Tuning a three-helix minibinder against glycerol dehydrogenase

The target, glycerol dehydrogenase from Limosilactobacillus: MAAHTFYNAYVKVIGPQRFTHGEIVALGNLFQVTLENDTALINEIRAYYHRVGLPLSLADLGVTQAEQLNSLAEYMAKPDNVRMQSIFPNITATTIRKTLAKLI

The starting binder, 76 residues long: MSIEELVEIVEEEIEKNLKKLKEKVKNYEDIDKHVEEQEKEAKRIAKEKGLSPRQIRLLILLYEYILAKGILDKNQ

Predicted structure:
Amino acid sequence: MAAHTFYNAYVKVIGPQRFTHGEIVALGNLFQVTLENDTALINEIRAYYHRVGLPLSLADLGVTQAEQLNSLAEYMAKPDNVRMQSIFPNITATTIRKTLAKLI
Amino acid sequence: MSIEELVEIVEEEIEKNLKKLKEKVKNYEDIDKHVEEQEKEAKRIAKEKGLSPRQIRLLILLYEYILAKGILDKNQ
Repeated sequence: MAAHTFYNAYVKVIGPQRFTHGEIVALGNLFQVTLENDTALINEIRAYYHRVGLPLSLADLGVTQAEQLNSLAEYMAKPDNVRMQSIFPNITATTIRKTLAKLI
Repeated sequence: MSIEELVEIVEEEIEKNLKKLKEKVKNYEDIDKHVEEQEKEAKRIAKEKGLSPRQIRLLILLYEYILAKGILDKNQ
């Protein structure tokens, strides 16, 4: 669910670069479970991504600068992002930015 | 059951409907705007295969990735 919000923010704010749809969505899934703080699921997904060569970090998707994290977080936290607000009521750009920072 | 085996189950189901899915899904916006229907399909597959509650959650989480990989990222 939140993977959509990450994918749209990445494409709009960063651009798709040379990454496939699946690669961008895959990191969006990792963002979602990280935000949910589901440690067991985080570990299972990271192990799978490592085995098949999917991105494990924002750096793997070419995102290395704080300004990029801030811009992604601001985009995802927009009040009219009904999907993000439906999943995570009262989510803020600060919380999203902290979650993204865990994926550096 | 490993995540790889779970992914293979979903890929096999997608393959059975590949022609129809390729006509329906042309870009990521098609996946994005039908997310609720995709969650229902993922749950149907999971129940048909008798997956555990944890496996069902993992499958639902990964379903969009599997679609994007199988439909959008594979050039035909």

The site is mostly helical. On the target, His4, Tyr7, His21 and Val25 offer rings and nonpolar surface, while Glu36, Asp38 and Glu44 form an acidic stretch near Leu41 and Tyr48. The binder lays its third helix across this face, with the other two helping at the edges.

Every structure and every effect on binding here comes from computation, not experiment. Each trial makes a few swaps in the template, meaning the best design so far.

1. What happens to affinity when E4Q, Y28R and R57G enter the binder? Predicted affinity falls sharply, and no reliable pose emerges. In the template, Glu4 pairs with the target's Arg51, Tyr28 hydrogen-bonds to its His4, and Arg57 pairs with its Glu36 and Asp38. Removing two charges and an aromatic ring together may simply be too much.

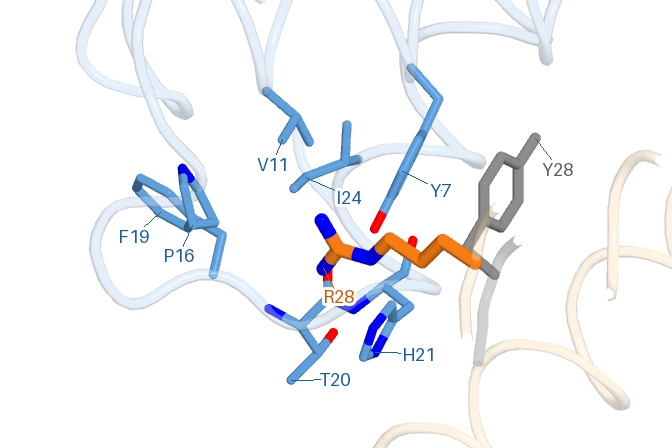
Y28R laid onto the template's pose near target Tyr7 and His21, with the old side chain gray, the new one orange and target residues blue. Only one of the repeated predictions is pictured each time, with dashes for its possible hydrogen bonds; the description keeps to bonds found in a majority of the models.

2. Would Y28I, R57N and D73N be a step backward? Yes, a long one in the prediction, and the model cannot place the binder with confidence. Asparagine cannot replace Arg57's salt bridges, and isoleucine lacks Tyr28's ring. Neutralizing Asp73 may also weaken its hydrogen bonds to the target's Thr20, His21 and Gly22.

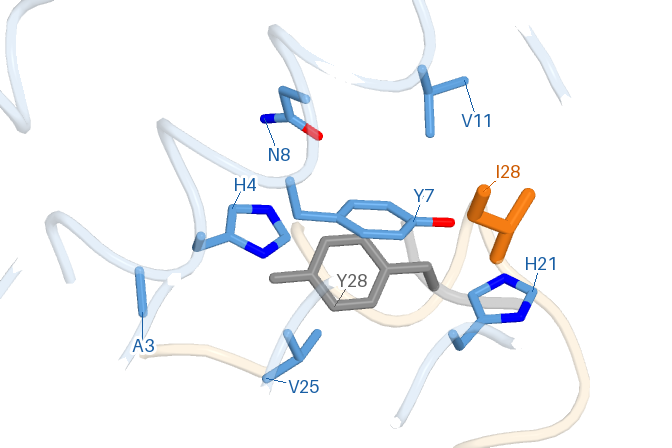
Y28I beside target His4, Tyr7 and Val25.

3. Should a design with E23K and D32E get priority? Yes, predicted binding rises. Binder position 23 has no steady hold on the target either way. On the second helix, Glu32 still touches the target's His4 and hydrogen-bonds to Asn8, but gives up aspartate's links to Arg83 and its hydrogen bond to His4. Tyr28 now leans on His4 too. The contacts do not clearly explain the gain, but both swaps join the template.

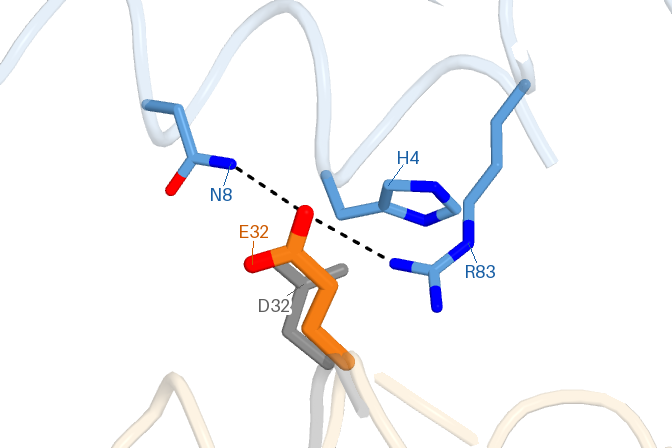
D32E with target His4, Asn8 and Arg83.

4. If the template acquires E4P, Y65H and D73E, which way does binding move? Far downward, by the prediction, with no trustworthy pose. Proline removes the charge facing the target's Arg51. Histidine is smaller and more polar than Tyr65, which covers the target's Gly22, Ala26 and Leu54, and glutamate may be too long for Asp73's backbone hydrogen bonds.

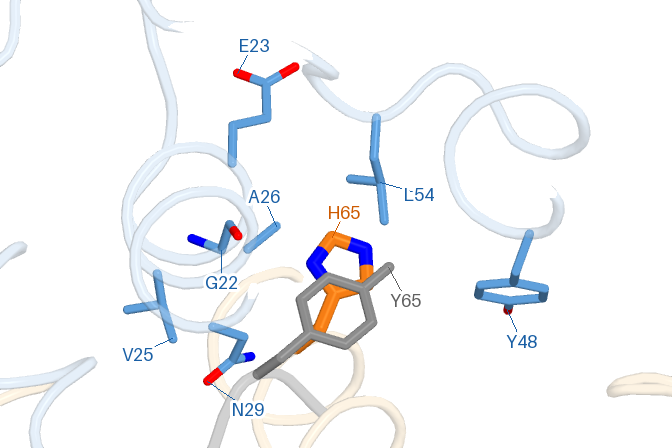
Y65H near target Gly22, Ala26 and Leu54.

5. Does binding go down after R54K and L72Y? Yes, it is predicted to drop steeply. The binder's Arg54 forms a salt bridge with the target's Glu44, whereas lysine only grazes Ala40. Tyr72 rests on the target's His21 much as leucine does. The lost bridge is a plausible cause, hinting that charge without arginine's reach is not enough, though the swaps are not tested apart.

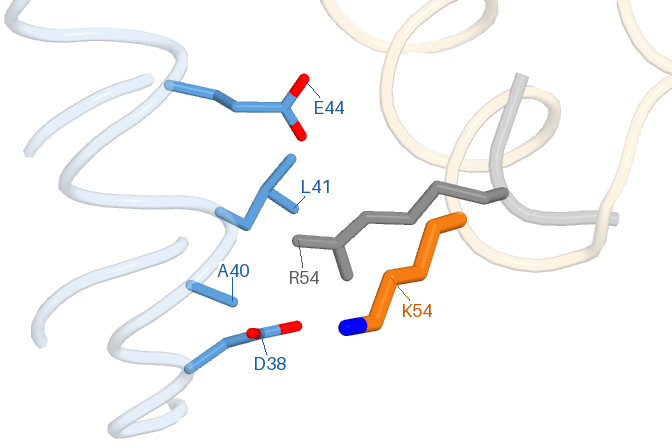
R54K near target Ala40 and Glu44.

6. How does affinity respond to Y28E, I60G and E64F? Computed affinity falls. Phe64 finds new packing on the target's Ala3, His4 and Val25, but Glu28 loses tyrosine's contact with Val25, and the binder's Glu32 lets go of Asn8. Position 60 hardly meets the target, yet glycine there could loosen the third helix.

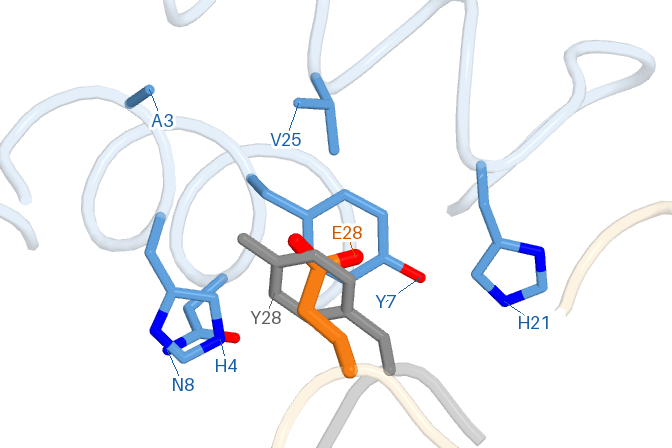
Y28E facing target His4, Tyr7 and Val25.

7. Are R54L and Y65R a setback? Yes, a large predicted one, leaving no dependable pose. Leucine cannot pair with the target's Glu44, and arginine brings a charge to the largely nonpolar patch that the binder's Tyr65 covers. Either mismatch could matter.

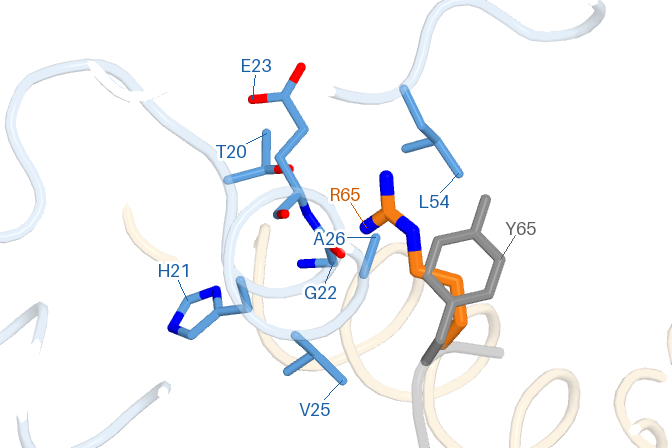
Y65R laid onto the template's pose near target Gly22, Ala26 and Leu54.

8. Is a binder with E4W and Y28S worth prioritizing? No, modelled binding is far weaker. Trp4 lies against the target's Tyr48 and Arg51 but cannot form glutamate's salt bridge. Little Ser28 keeps Tyr7 on the target and loses His4 and Val25, probably leaving a gap where the ring sat.

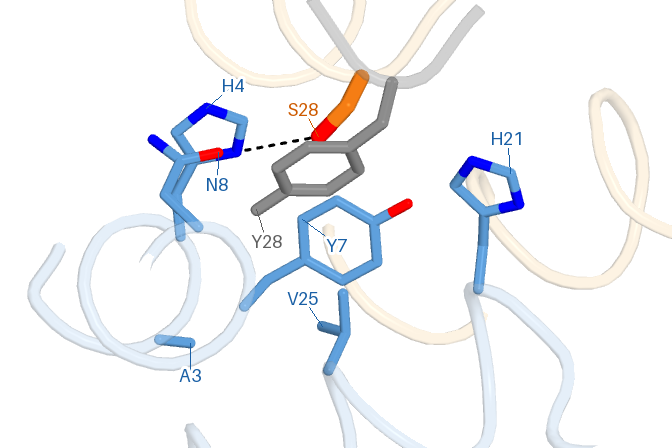
Y28S among target His4, Tyr7 and Val25.

9. Where would Y28F, G70I and K74A take binding? Probably nowhere, as the prediction stays about flat. Phe28 keeps tyrosine's packing on the target's His4, Tyr7 and Val25 and adds His21, while binder positions 70 and 74 make no lasting contact. In this template, the ring seems to matter more than its hydroxyl. These swaps are not kept.

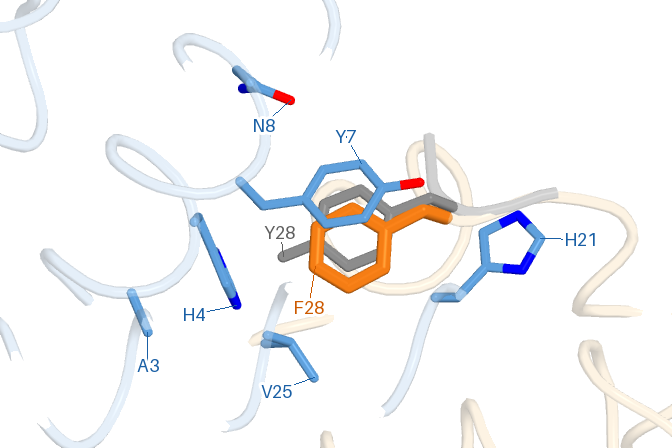
Y28F with target His4, Tyr7, His21 and Val25.

10. Do I3E and L62M weaken binding? Yes, severely in the model, which finds no convincing pose. The binder's Ile3 sits against the target's Glu44 and Tyr48, so glutamate would replace a greasy contact with an acid beside another acid. Leu62 only skims the target, though methionine could alter the binder's own packing.

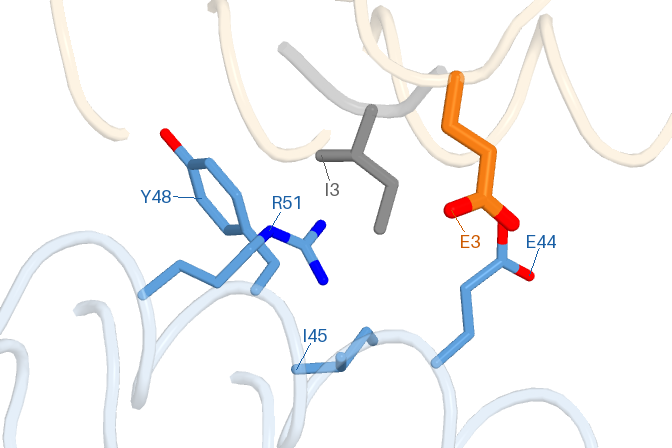
I3E laid onto the template's pose near target Glu44 and Tyr48.

11. What do Q38M, R57K and E64H do to affinity? Predicted affinity rises. Glu64 touches only the target's Met1, while His64 also nestles against Ala3, His4 and Val25 and hydrogen-bonds to His4 and Asn29. A ring with polar nitrogens suits this mixed surface. Lys57 keeps the salt bridge to the target's Glu36 and regains Asp38 and Leu41, and Met38 just brushes Met1. The credit cannot be divided, and all three carry forward.

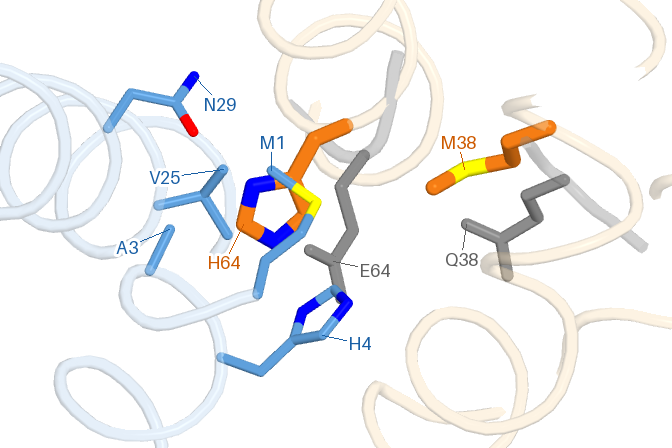
E64H and Q38M near target Met1, His4, Val25 and Asn29.

12. Would E11K, Q55E and I56L set the binder back? No, the prediction is more like standing still. None of these binder positions steadily touches the target before or after, which may be why even a charge reversal passes unnoticed. The template stays as it is.

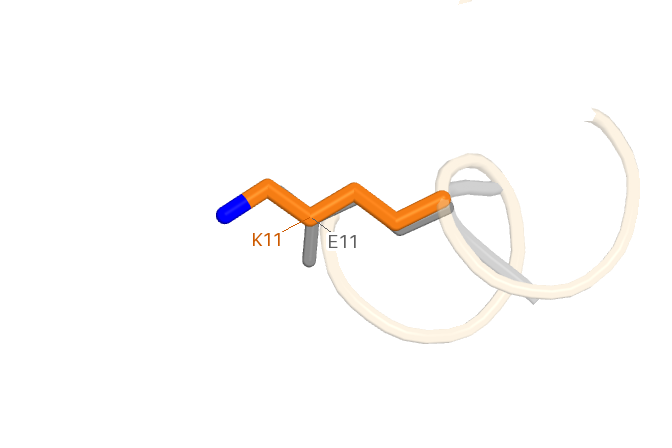
E11K, with no target residue close enough to draw.

13. Should I3V, K57Y and D73H go to the front of the queue? No, predicted binding collapses, and the pose is uncertain. Tyrosine cannot supply Lys57's charge to the target's Glu36 and Asp38. Histidine is a bulky substitute for Asp73 beside the target's Thr20 and His21, and valine trims the side chain resting on its Tyr48.

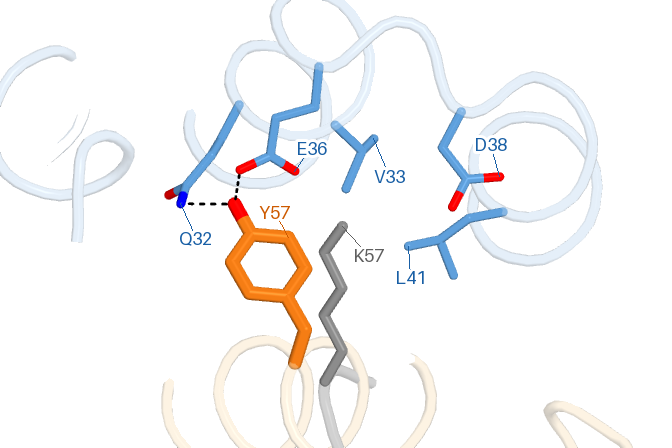
K57Y near target Glu36, Asp38 and Leu41.

14. Suppose the template takes on K24T, V25I and I66F: where does binding head? Upward, the model says. Binder positions 24 and 25 stay off the target, and Phe66 only grazes its Tyr48. Elsewhere, the binder's Glu36 gains a salt bridge to the target's Arg83 and Tyr65 picks up Ala26, while Asp73 loses a hydrogen bond to His21. The benefit may be indirect, through how the helices settle. This becomes the template.

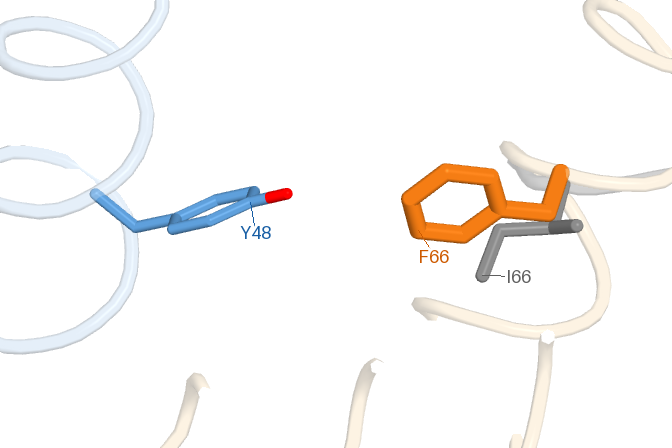
I66F near target Tyr48.

15. Does binding drop with Y28F, V35M and H64A? Yes, the computed binding is weaker. Ala64 keeps only the target's Met1, giving up histidine's other packing and its hydrogen bonds. Phe28 lacks the hydrogen bond that Tyr28 makes to the target's His4 in this template, and Met35 slips off His4 as well. Each swap thus loosens the grip on the same target residue.

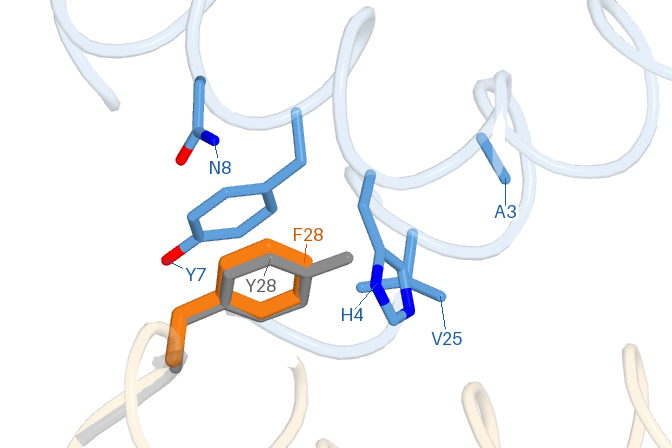
Y28F beside target His4, Tyr7, Asn8 and Val25.

16. What becomes of affinity with E4P, Y28F and E32L? It is predicted to fall. Pro4 cannot form a salt bridge with the target's Arg51, and Phe28 again forfeits the hydrogen bond to His4. Leu32 still touches the target's His4 and Arg83, but loses glutamate's hydrogen bond to Asn8 and the salt bridge to Arg83 present in this template. Packing alone appears a poor trade for these polar links.

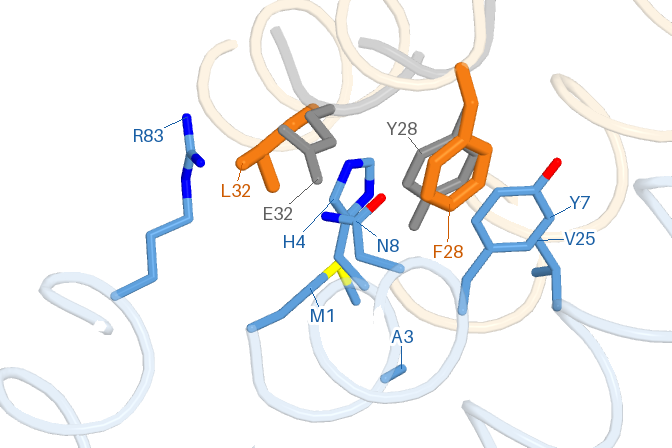
Y28F and E32L near target His4, Asn8 and Arg83.

17. Would R54L and A68L be a move in reverse? Yes, modelled binding worsens greatly. The binder's Leu54 touches the target's Ala40 and Leu41 but loses the bridge to Glu44. Leu68 shifts from alanine's place on the target's His21 and Val25 toward His4, and Tyr28 loses hold of both His4 and Val25. The larger side chain may be crowding out its neighbor.

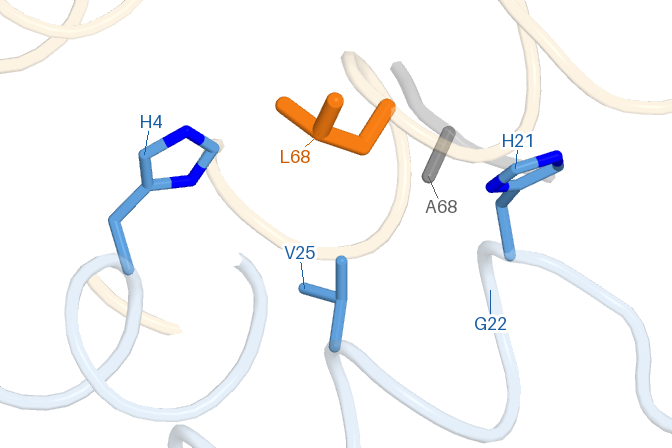
A68L among target His4, His21 and Val25.

18. Do E39W and H64F deserve priority? No, predicted binding falls a long way. Binder position 39 goes from brushing the target's Met1 to no steady contact. Phe64 covers the same target residues as histidine but cannot hydrogen-bond to His4 or Asn29, and the binder's Val35 loses its contacts. That suggests the ring's nitrogens matter, although tryptophan may contribute to the loss.

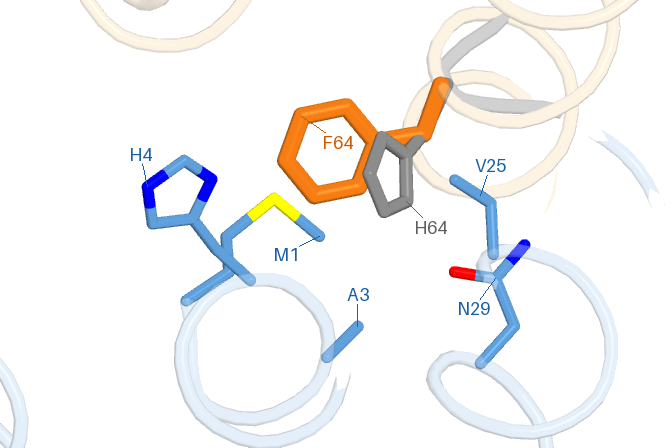
H64F with target His4, Val25 and Asn29.

19. Which direction do Y28S and H64E send binding? Steeply downward, in the prediction. Ser28 keeps a hydrogen bond to the target's His4 and contact with Tyr7, but no longer packs against His4, Asn8 or Val25. Glu64 retreats to the target's Met1. With both rings gone, the remaining hydrogen bond apparently cannot compensate.

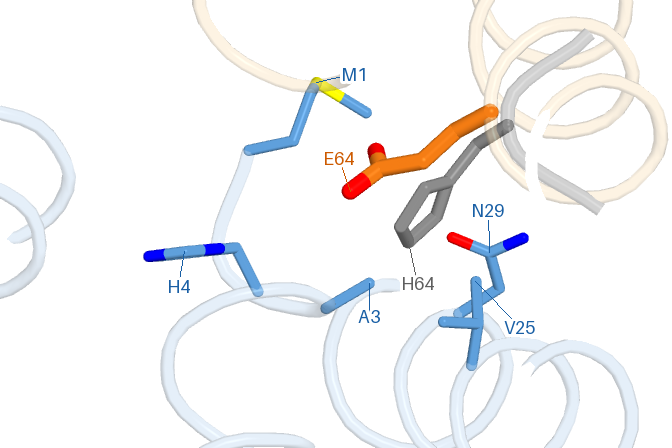
H64E near target Met1, His4 and Asn29.

The best design is the one from trial 14, carrying E23K, K24T, V25I, D32E, Q38M, R57K, E64H and I66F. It is predicted to bind far better than the start, with a confidently modelled interface.

Its sequence: MSIEELVEIVEEEIEKNLKKLKKTIKNYEDIEKHVEEMEKEAKRIAKEKGLSPRQIKLLILLYHYFLAKGILDKNQ

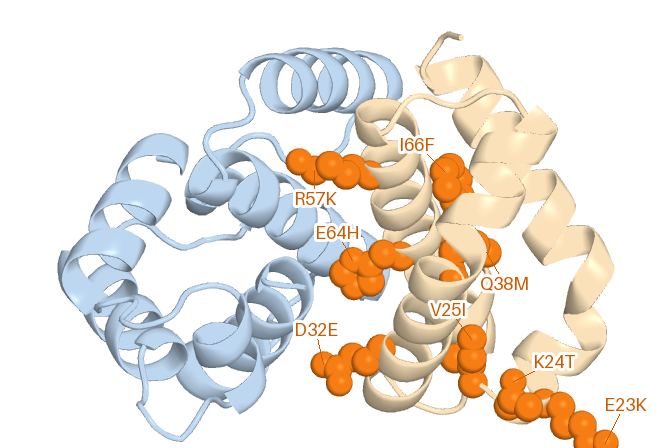
The final complex, target pale blue and binder pale orange, with side chains that differ from the start as orange spheres.

So what does this target want? Since the swaps come in groups, the lessons are inferences. Around the target's His4 and Val25, the predictions favor an aromatic ring at binder position 28, preferably tyrosine in the later template, and histidine at 64, which both packs and hydrogen-bonds. Glutamate at 32 reaches the target's Asn8 and Arg83, and a small alanine at 68 seems to leave room for Tyr28.

Along the target's acidic stretch, they favor arginine at binder position 54 and lysine or arginine at 57. The binder's Ile3, Leu58, Leu61, Tyr65 and Leu72 supply packing, Glu4 meets the target's Arg51, and Asp73 holds the backbone of its His21 and Gly22.

The predictions disfavor designs that remove those positive charges, replace Asp73, trade the rings at 28 or 64 for small or acidic side chains, or put a charge at 3 or 65. Positions away from the target look more forgiving, and some may help indirectly.